Redesigning a minibinder for a Pseudomonas DUF6794 protein

The surface this binder covers is mostly helices and the loops between them, with exposed hydrophobic side chains set among histidines and acidic residues. It belongs to a DUF6794 domain-containing protein from Pseudomonas, and the 87-residue minibinder meets it with five strands and nearby loops.

Target sequence: MQDPAIPDTERWPTTVEAAVEQLLAMLSEESKSTVREMPEEELIHCHYGLGMAIRNEFGLWKGNEKLLKAACPAGGHPDDASMAIIRALWVWLRSKQVIEGVYQTLH

Starting binder: SKTKIDLIFLRELPDGTKLYRLSVNGDVFLPAVTLNKEKGTADVVLIDPNGDAYRMTIETKAPHKSTPAEKLSKEETAKNRALHEQR

In silico complex, binder last:
Amino acid sequence: MQDPAIPDTERWPTTVEAAVEQLLAMLSEESKSTVREMPEEELIHCHYGLGMAIRNEFGLWKGNEKLLKAACPAGGHPDDASMAIIRALWVWLRSKQVIEGVYQTLH
Amino acid sequence: SKTKIDLIFLRELPDGTKLYRLSVNGDVFLPAVTLNKEKGTADVVLIDPNGDAYRMTIETKAPHKSTPAEKLSKEETAKNRALHEQR
Repeated sequence: MQDPAIPDTERWPTTVEAAVEQLLAMLSEESKSTVREMPEEELIHCHYGLGMAIRNEFGLWKGNEKLLKAACPAGGHPDDASMAIIRALWVWLRSKQVIEGVYQTLH
Repeated sequence: SKTKIDLIFLRELPDGTKLYRLSVNGDVFLPAVTLNKEKGTADVVLIDPNGDAYRMTIETKAPHKSTPAEKLSKEETAKNRALHEQR
């Protein structure tokens, strides 16, 4: 008996938080600044850029159902999952900026 | 190894269209995005790494449905490339 092909679940993130961590490792500092500075209503600008990379790199079209469910608990499409992950990344980038500003204010 | 992504905001046109440069492992894409707040959509012209331009529309709220990509003529492609190459 031969083992079936092992799915790429070990490489793909299965939570939104893990997806954000991987994205932070992929993005240049200039790209992080571009995303951080976007108003919320402009995050859709990332759909055919960063969103495309997320859908392809994280297996959203290839059976990463855990990440799909984590990003879209009510059931979702890879387009919706990638946009939810982008929003989580955006929140992370902006929250880090706020924390750093608070430290500077306290000193 | 790991995918490298560069997303750079280039400039905003007078009509509110925003131009970007996206690089994914050296493959360069040039999105131009225009929000239509009345329709709740974003109109996108994307130039791919081969220099071909495509037009599509995506809904800005979930579900983010998009239209099929429509390949632009050579003339319209050249106009869009010129927009990305100007100041």

All structures and binding changes here are computed predictions, not measurements. Each mutant is made from, and compared with, the best design so far, called the baseline. Replacements are always in the binder.

1. The first mutant changes H to E at position 64, a loop residue that rests against target I44, D80 and M83 and hydrogen-bonds to D80 through its backbone. Predicted binding is much weaker. The model cannot place this mutant reliably, so its contacts are unknown, but repulsion between glutamate and D80 is a plausible cause.

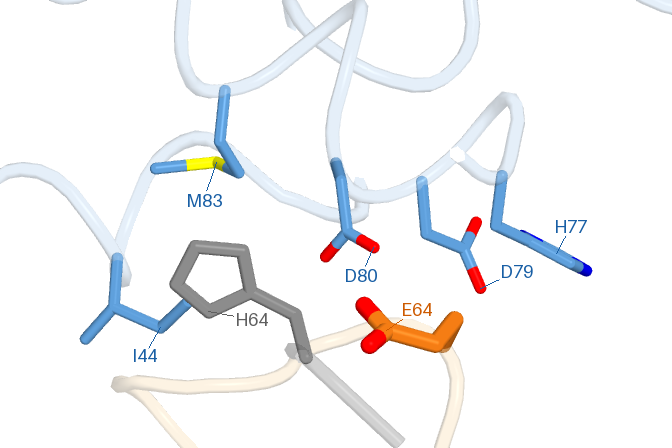
H to E at position 64, overlaid on the earlier pose, with the old side chain gray, the new one orange and target I44, D79, D80 and M83 blue. Here and below, any dashes link polar atoms that lie close in one sampled model; the text goes by what most predictions agree on, which may be fewer bonds.

2. P to Q at position 31 replaces a strand 3 proline that has no consistent contact with the target. The calculation strongly favors it, and it becomes the baseline. Glutamine hydrogen-bonds to the backbone of target H45, although binder F29 loses target M52. A longer polar side chain probably helps bridge the gap, and removing proline may also suit the strand.

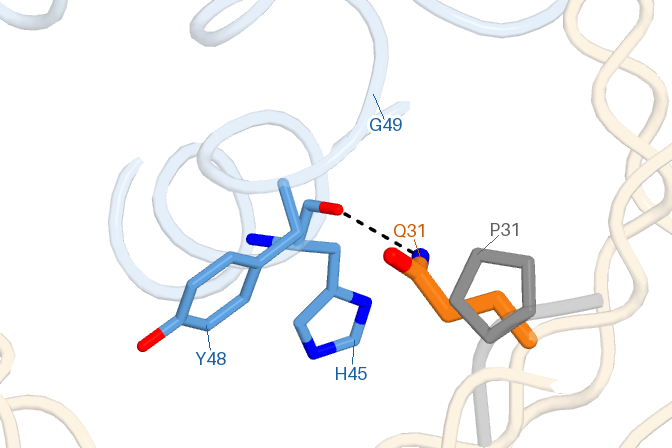
P to Q at position 31, with target H45, Y48 and G49.

3. H to Y at position 64 puts a larger ring where histidine meets target I44, D80 and M83. This mutant ranks far lower. Again no dependable bound arrangement emerges. With both an acid and a large aromatic disfavored, the site may need histidine's particular size and polarity.

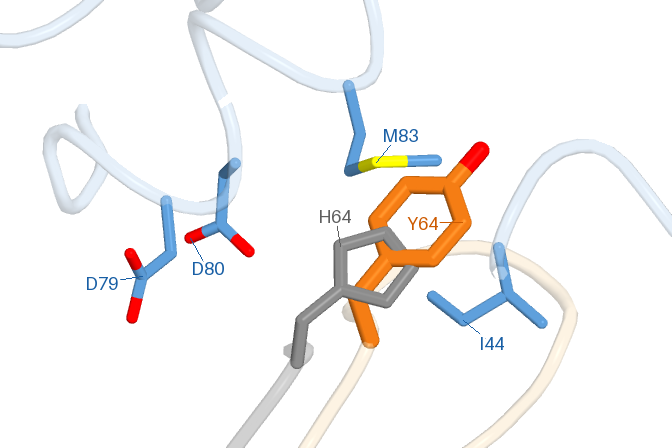
H to Y at position 64, near target I44, D80 and M83.

4. In strand 5, T to G at position 57 removes a side chain from a residue that only grazes target Y48. Predicted binding is about the same, and the baseline stays. The glycine backbone hydrogen-bonds to Y48, a gain perhaps offset by added flexibility.

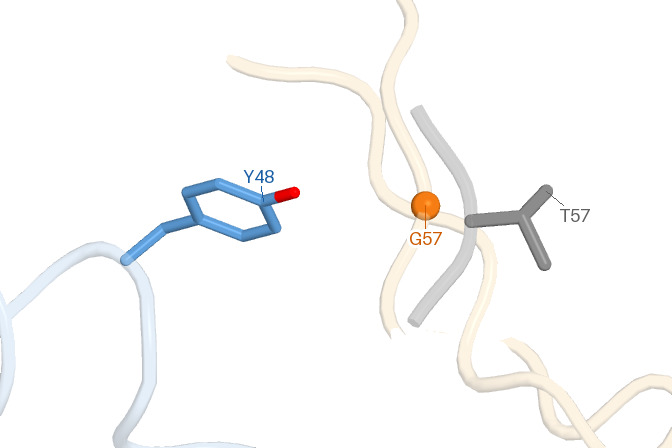
T to G at position 57, beside target Y48.

5. Next door, I to L at position 58 rearranges a side chain lying against target I44, H47 and Y48. The replacement is predicted to be very damaging. Leucine keeps I44 and H47 but loses Y48, and binder A42 also parts from I44. Since the two side chains are the same size, the position of the branch probably matters.

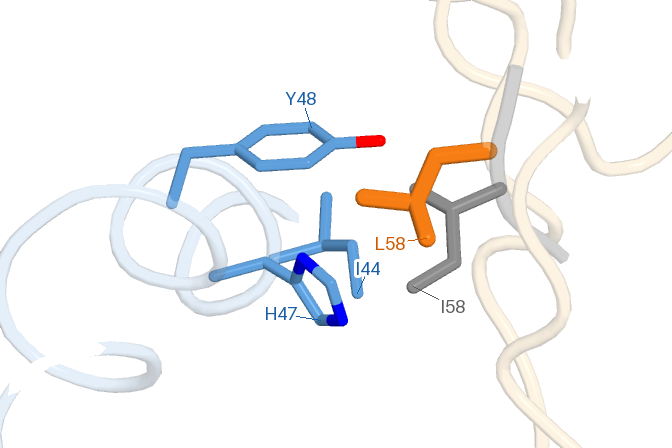
I to L at position 58, with target I44, H47 and Y48.

6. This mutant combines L to E at position 7 with S to D at position 66. L7, in strand 1, touches target T34 and makes backbone hydrogen bonds to S31 and T34, while loop residue S66 brushes target Y48 and D79. The pair is strongly disfavored by the calculation. E7 hydrogen-bonds to the backbone of target L50, and D66 to target H47 and Y48. However, E7 brings charge against hydrophobic L50, and D66 sits near the like charge of D79. Either could outweigh the new bonds.

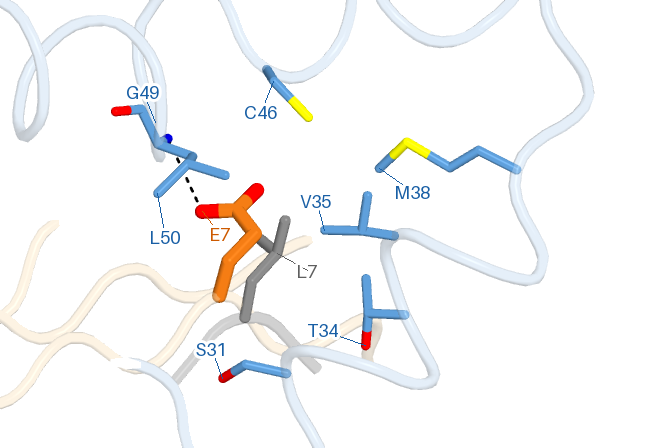
L to E at position 7, among target S31, T34, M38 and L50.

7. L to F at position 7 gives the residue resting on target T34 an aromatic ring. Predicted binding is stronger, and F7 joins the baseline. It keeps the backbone hydrogen bonds and T34 while reaching target M38, C46, G49 and L50. Filling this largely nonpolar pocket likely explains the gain, which comes even though binder Q31 loses its bond to target H45.

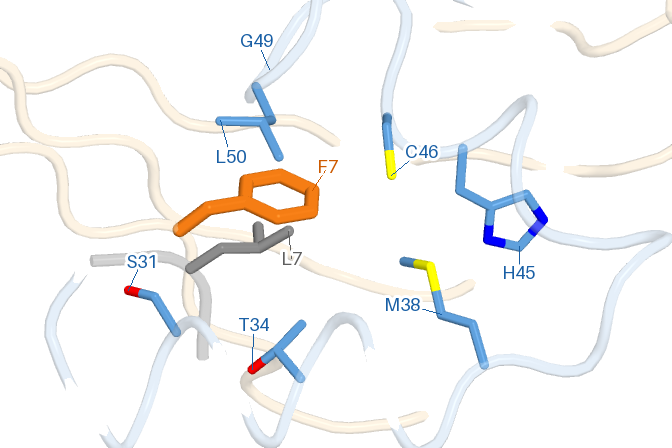
L to F at position 7, with target T34, M38, C46, G49 and L50.

8. A to T at position 62 enlarges a loop residue that scarcely reaches target D80. The ranking is essentially unchanged, so alanine stays. Threonine makes equally little contact, suggesting that this position contributes little to the interface.

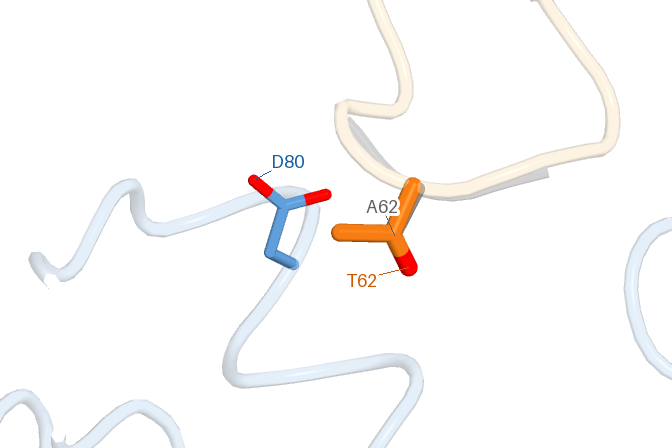
A to T at position 62, near target D80.

9. I to L at position 5 comes with L to K at position 22. I5 pairs its backbone with target M26 and S28 and touches M26, L27 and A53, while L22, in strand 2, covers target G49 and A53. By the model, this mutant is much less likely to bind. L5 loses L27 and the S28 bond, and K22 gives up A53 while bonding to the backbone of target Y48. Altered branching or a partly buried charge could be responsible, but the two cannot be separated.

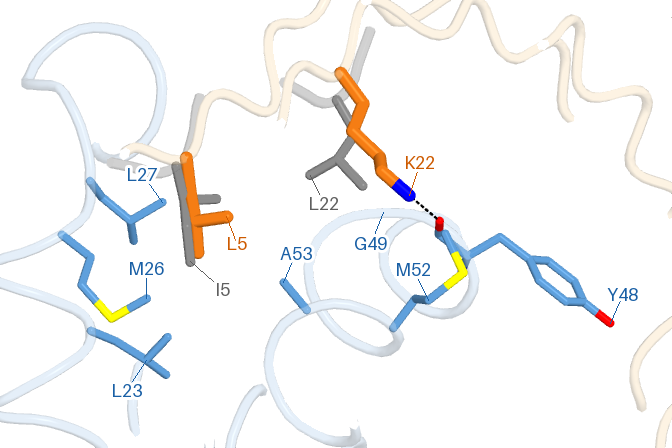
I to L at position 5 and L to K at position 22, with target M26, L27, Y48, G49 and A53.

10. K to R at position 4 exchanges positive side chains in a loop that skims target M26. The replacement is predicted to be tolerated, with no real gain, and is not kept. Arginine also only skims M26, as might be expected at the edge of the site.

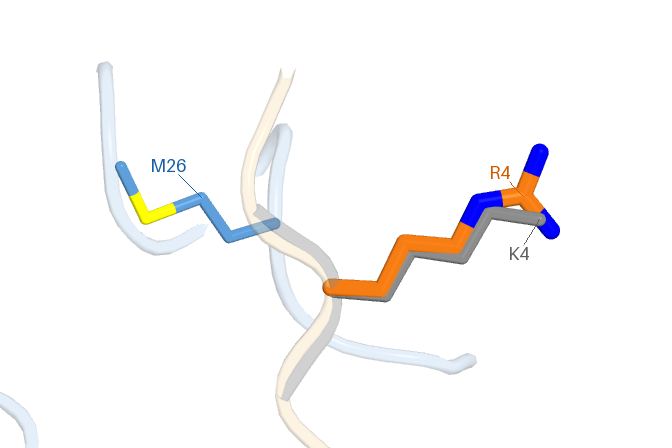
K to R at position 4, beside target M26.

11. F to M at position 7 puts a flexible chain in place of the ring contacting target T34, M38, C46, G49 and L50. It ranks far below the baseline. Methionine retains the backbone hydrogen bonds and touches M38, H45 and C46, but no longer packs against T34, G49 or L50. The pocket seems to need a broad, rigid shape as well as hydrophobicity.

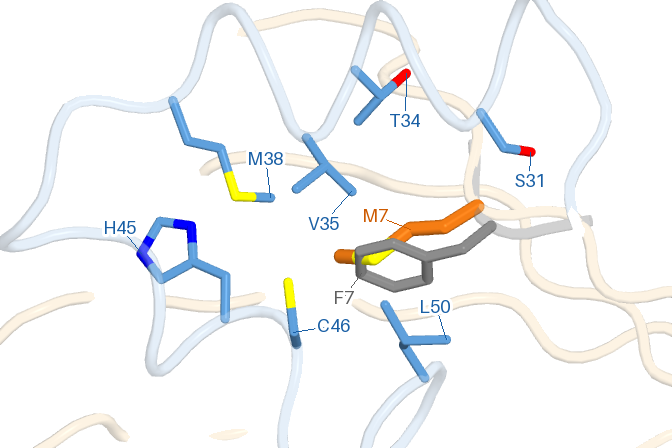
F to M at position 7, among target T34, M38, H45, C46 and L50.

12. Farther along strand 1, F to I at position 9 alters a residue whose backbone hydrogen-bonds to target T34. The calculation has no clear preference, and F9 remains. Isoleucine leans on T34, while the backbone bonds to it from binder positions 7 and 9 disappear, possibly an even trade.

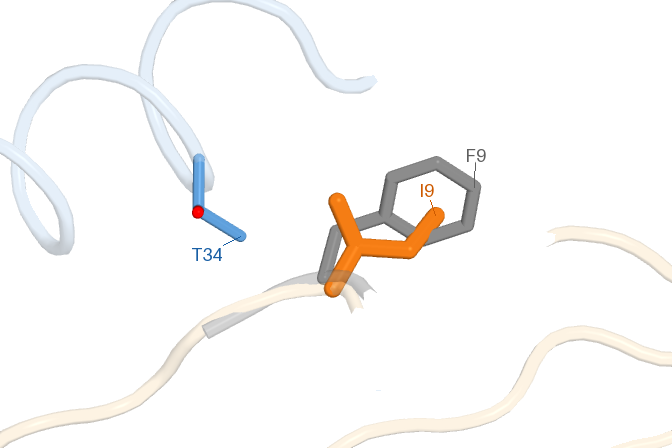
F to I at position 9, with target T34.

13. M to W at position 56 adds bulk where strand 5 lies on target Y48. Predicted binding is far weaker. Tryptophan still touches Y48, but binder Q31 loses its contact with that tyrosine and binder A42 loses target I44. The large ring may push neighboring strands out of position.

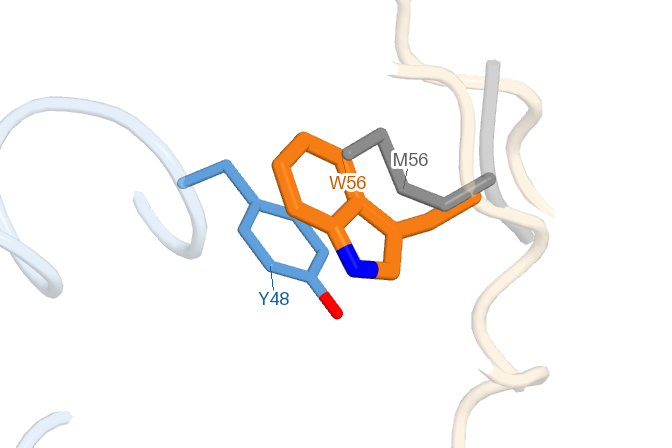
M to W at position 56, beside target Y48.

14. S to G at position 66 trims the loop residue lightly touching target Y48 and D79. The mutant ranks about level with the baseline and is not carried forward. Glycine still grazes Y48, and binder L46 picks up target M52. The serine side chain appears dispensable here.

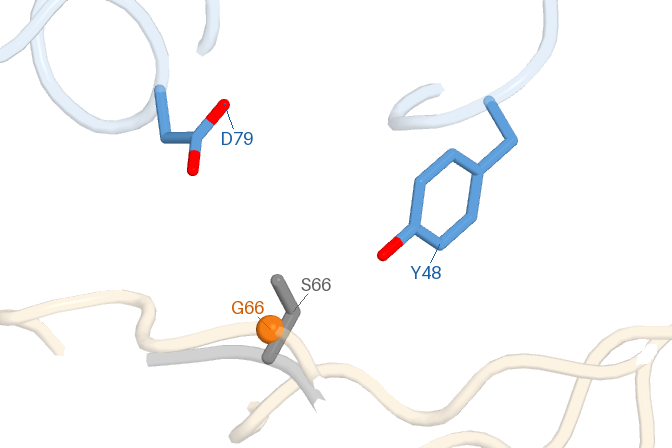
S to G at position 66, near target Y48 and D79.

15. D to L at position 6 replaces the strand 1 aspartate that hydrogen-bonds to target S28. The calculation disfavors it. Leucine's side chain cannot form that bond and makes only glancing contact with S28 and S31, so these serines probably prefer a polar partner.

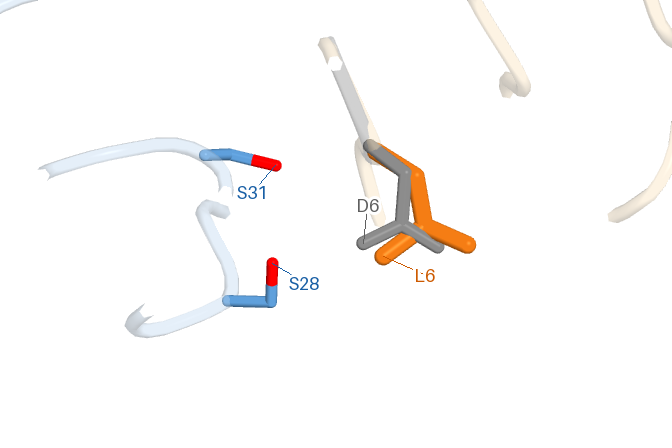
D to L at position 6, with target S28 and S31.

16. L to T at position 22 is paired with F to W at position 29. L22 touches target G49 and A53, and F29, in strand 3, touches target M52. The pair is predicted to be advantageous, and both enter the baseline. T22 keeps G49 and W29 keeps M52, while binder V24 now reaches target A53 and E57, and binder Q31 reaches G49. A smaller residue near a larger one may let the sheet settle closer, though neither replacement can be credited alone.

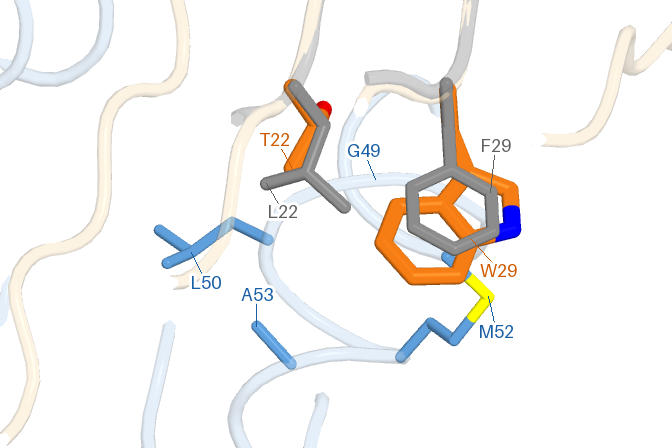
L to T at position 22 and F to W at position 29, with target G49, M52 and A53.

17. F to S at position 7 puts a small polar group in place of the ring that now contacts target T34, C46, G49 and L50. The model finds binding much less likely. Serine retains only the backbone hydrogen bond to target S31, presumably leaving the pocket empty.

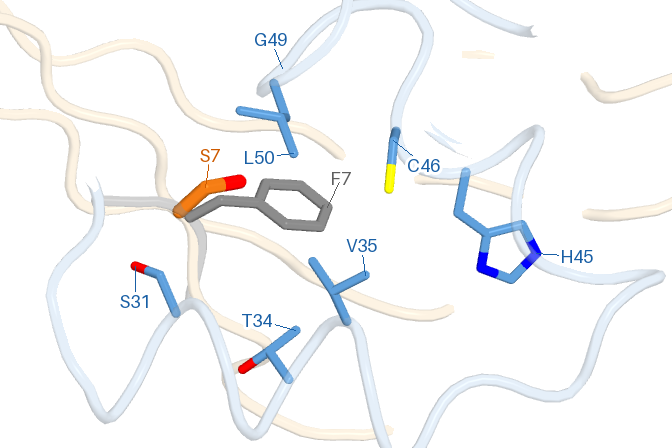
F to S at position 7, among target S31, T34, C46, G49 and L50.

18. D to S at position 6 accompanies F to M at position 7. In this baseline D6 hydrogen-bonds to target S28 and S31, and F7 sits against target T34, C46, G49 and L50. The mutant ranks far lower. S6 hardly reaches either serine, and M7 keeps its backbone bonds but packs only against C46. Methionine was strongly disfavored on its own earlier, so it may explain much of the loss, and the share due to S6 is unclear.

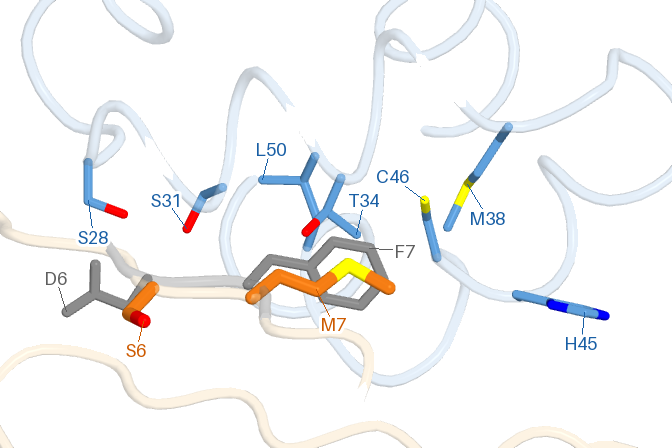
D to S at position 6 and F to M at position 7, with target S28, S31, T34 and C46.

The best design is mutant 16, which carries L to F at position 7, L to T at position 22, F to W at position 29 and P to Q at position 31. Its predicted binding is much stronger than that of the starting binder, and its interface is modelled with confidence.

Final binder: SKTKIDFIFLRELPDGTKLYRTSVNGDVWLQAVTLNKEKGTADVVLIDPNGDAYRMTIETKAPHKSTPAEKLSKEETAKNRALHEQR

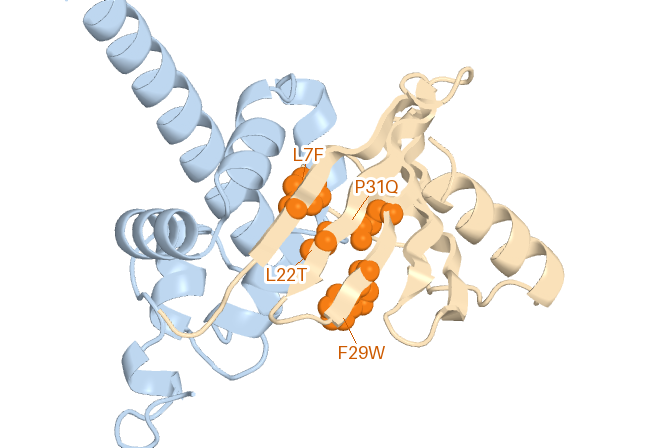
The final complex, with the target pale blue, the binder pale orange and side chains that differ from the start as orange spheres.

Against this target, the predictions favor a first strand held by backbone hydrogen bonds to target M26, S31 and T34, with phenylalanine at position 7 filling the pocket beside target C46, G49 and L50. Leucine does less well there, and methionine and serine far less well. They also favor aspartate at position 6, facing the target's serines.

Across the middle of the sheet, the calculation prefers glutamine to proline at position 31, ending against target Y48 and G49, and favors the combination of a small T22 and an aromatic W29 over target G49 and M52. Around target I44, Y48 and D80, it favors keeping flexible methionine at 56, beta-branched isoleucine at 58 and histidine at 64.

The predictions argue against extra bulk at 56 or 64 and against acidic side chains near target D79 and D80. Charges at 7 and 22 and leucine at 5 are also suspect, though each appears only alongside another replacement. Positions 4, 9, 57, 62 and 66 each accept a substitution with little predicted effect, so the model leaves more freedom there than at the closely fitted positions.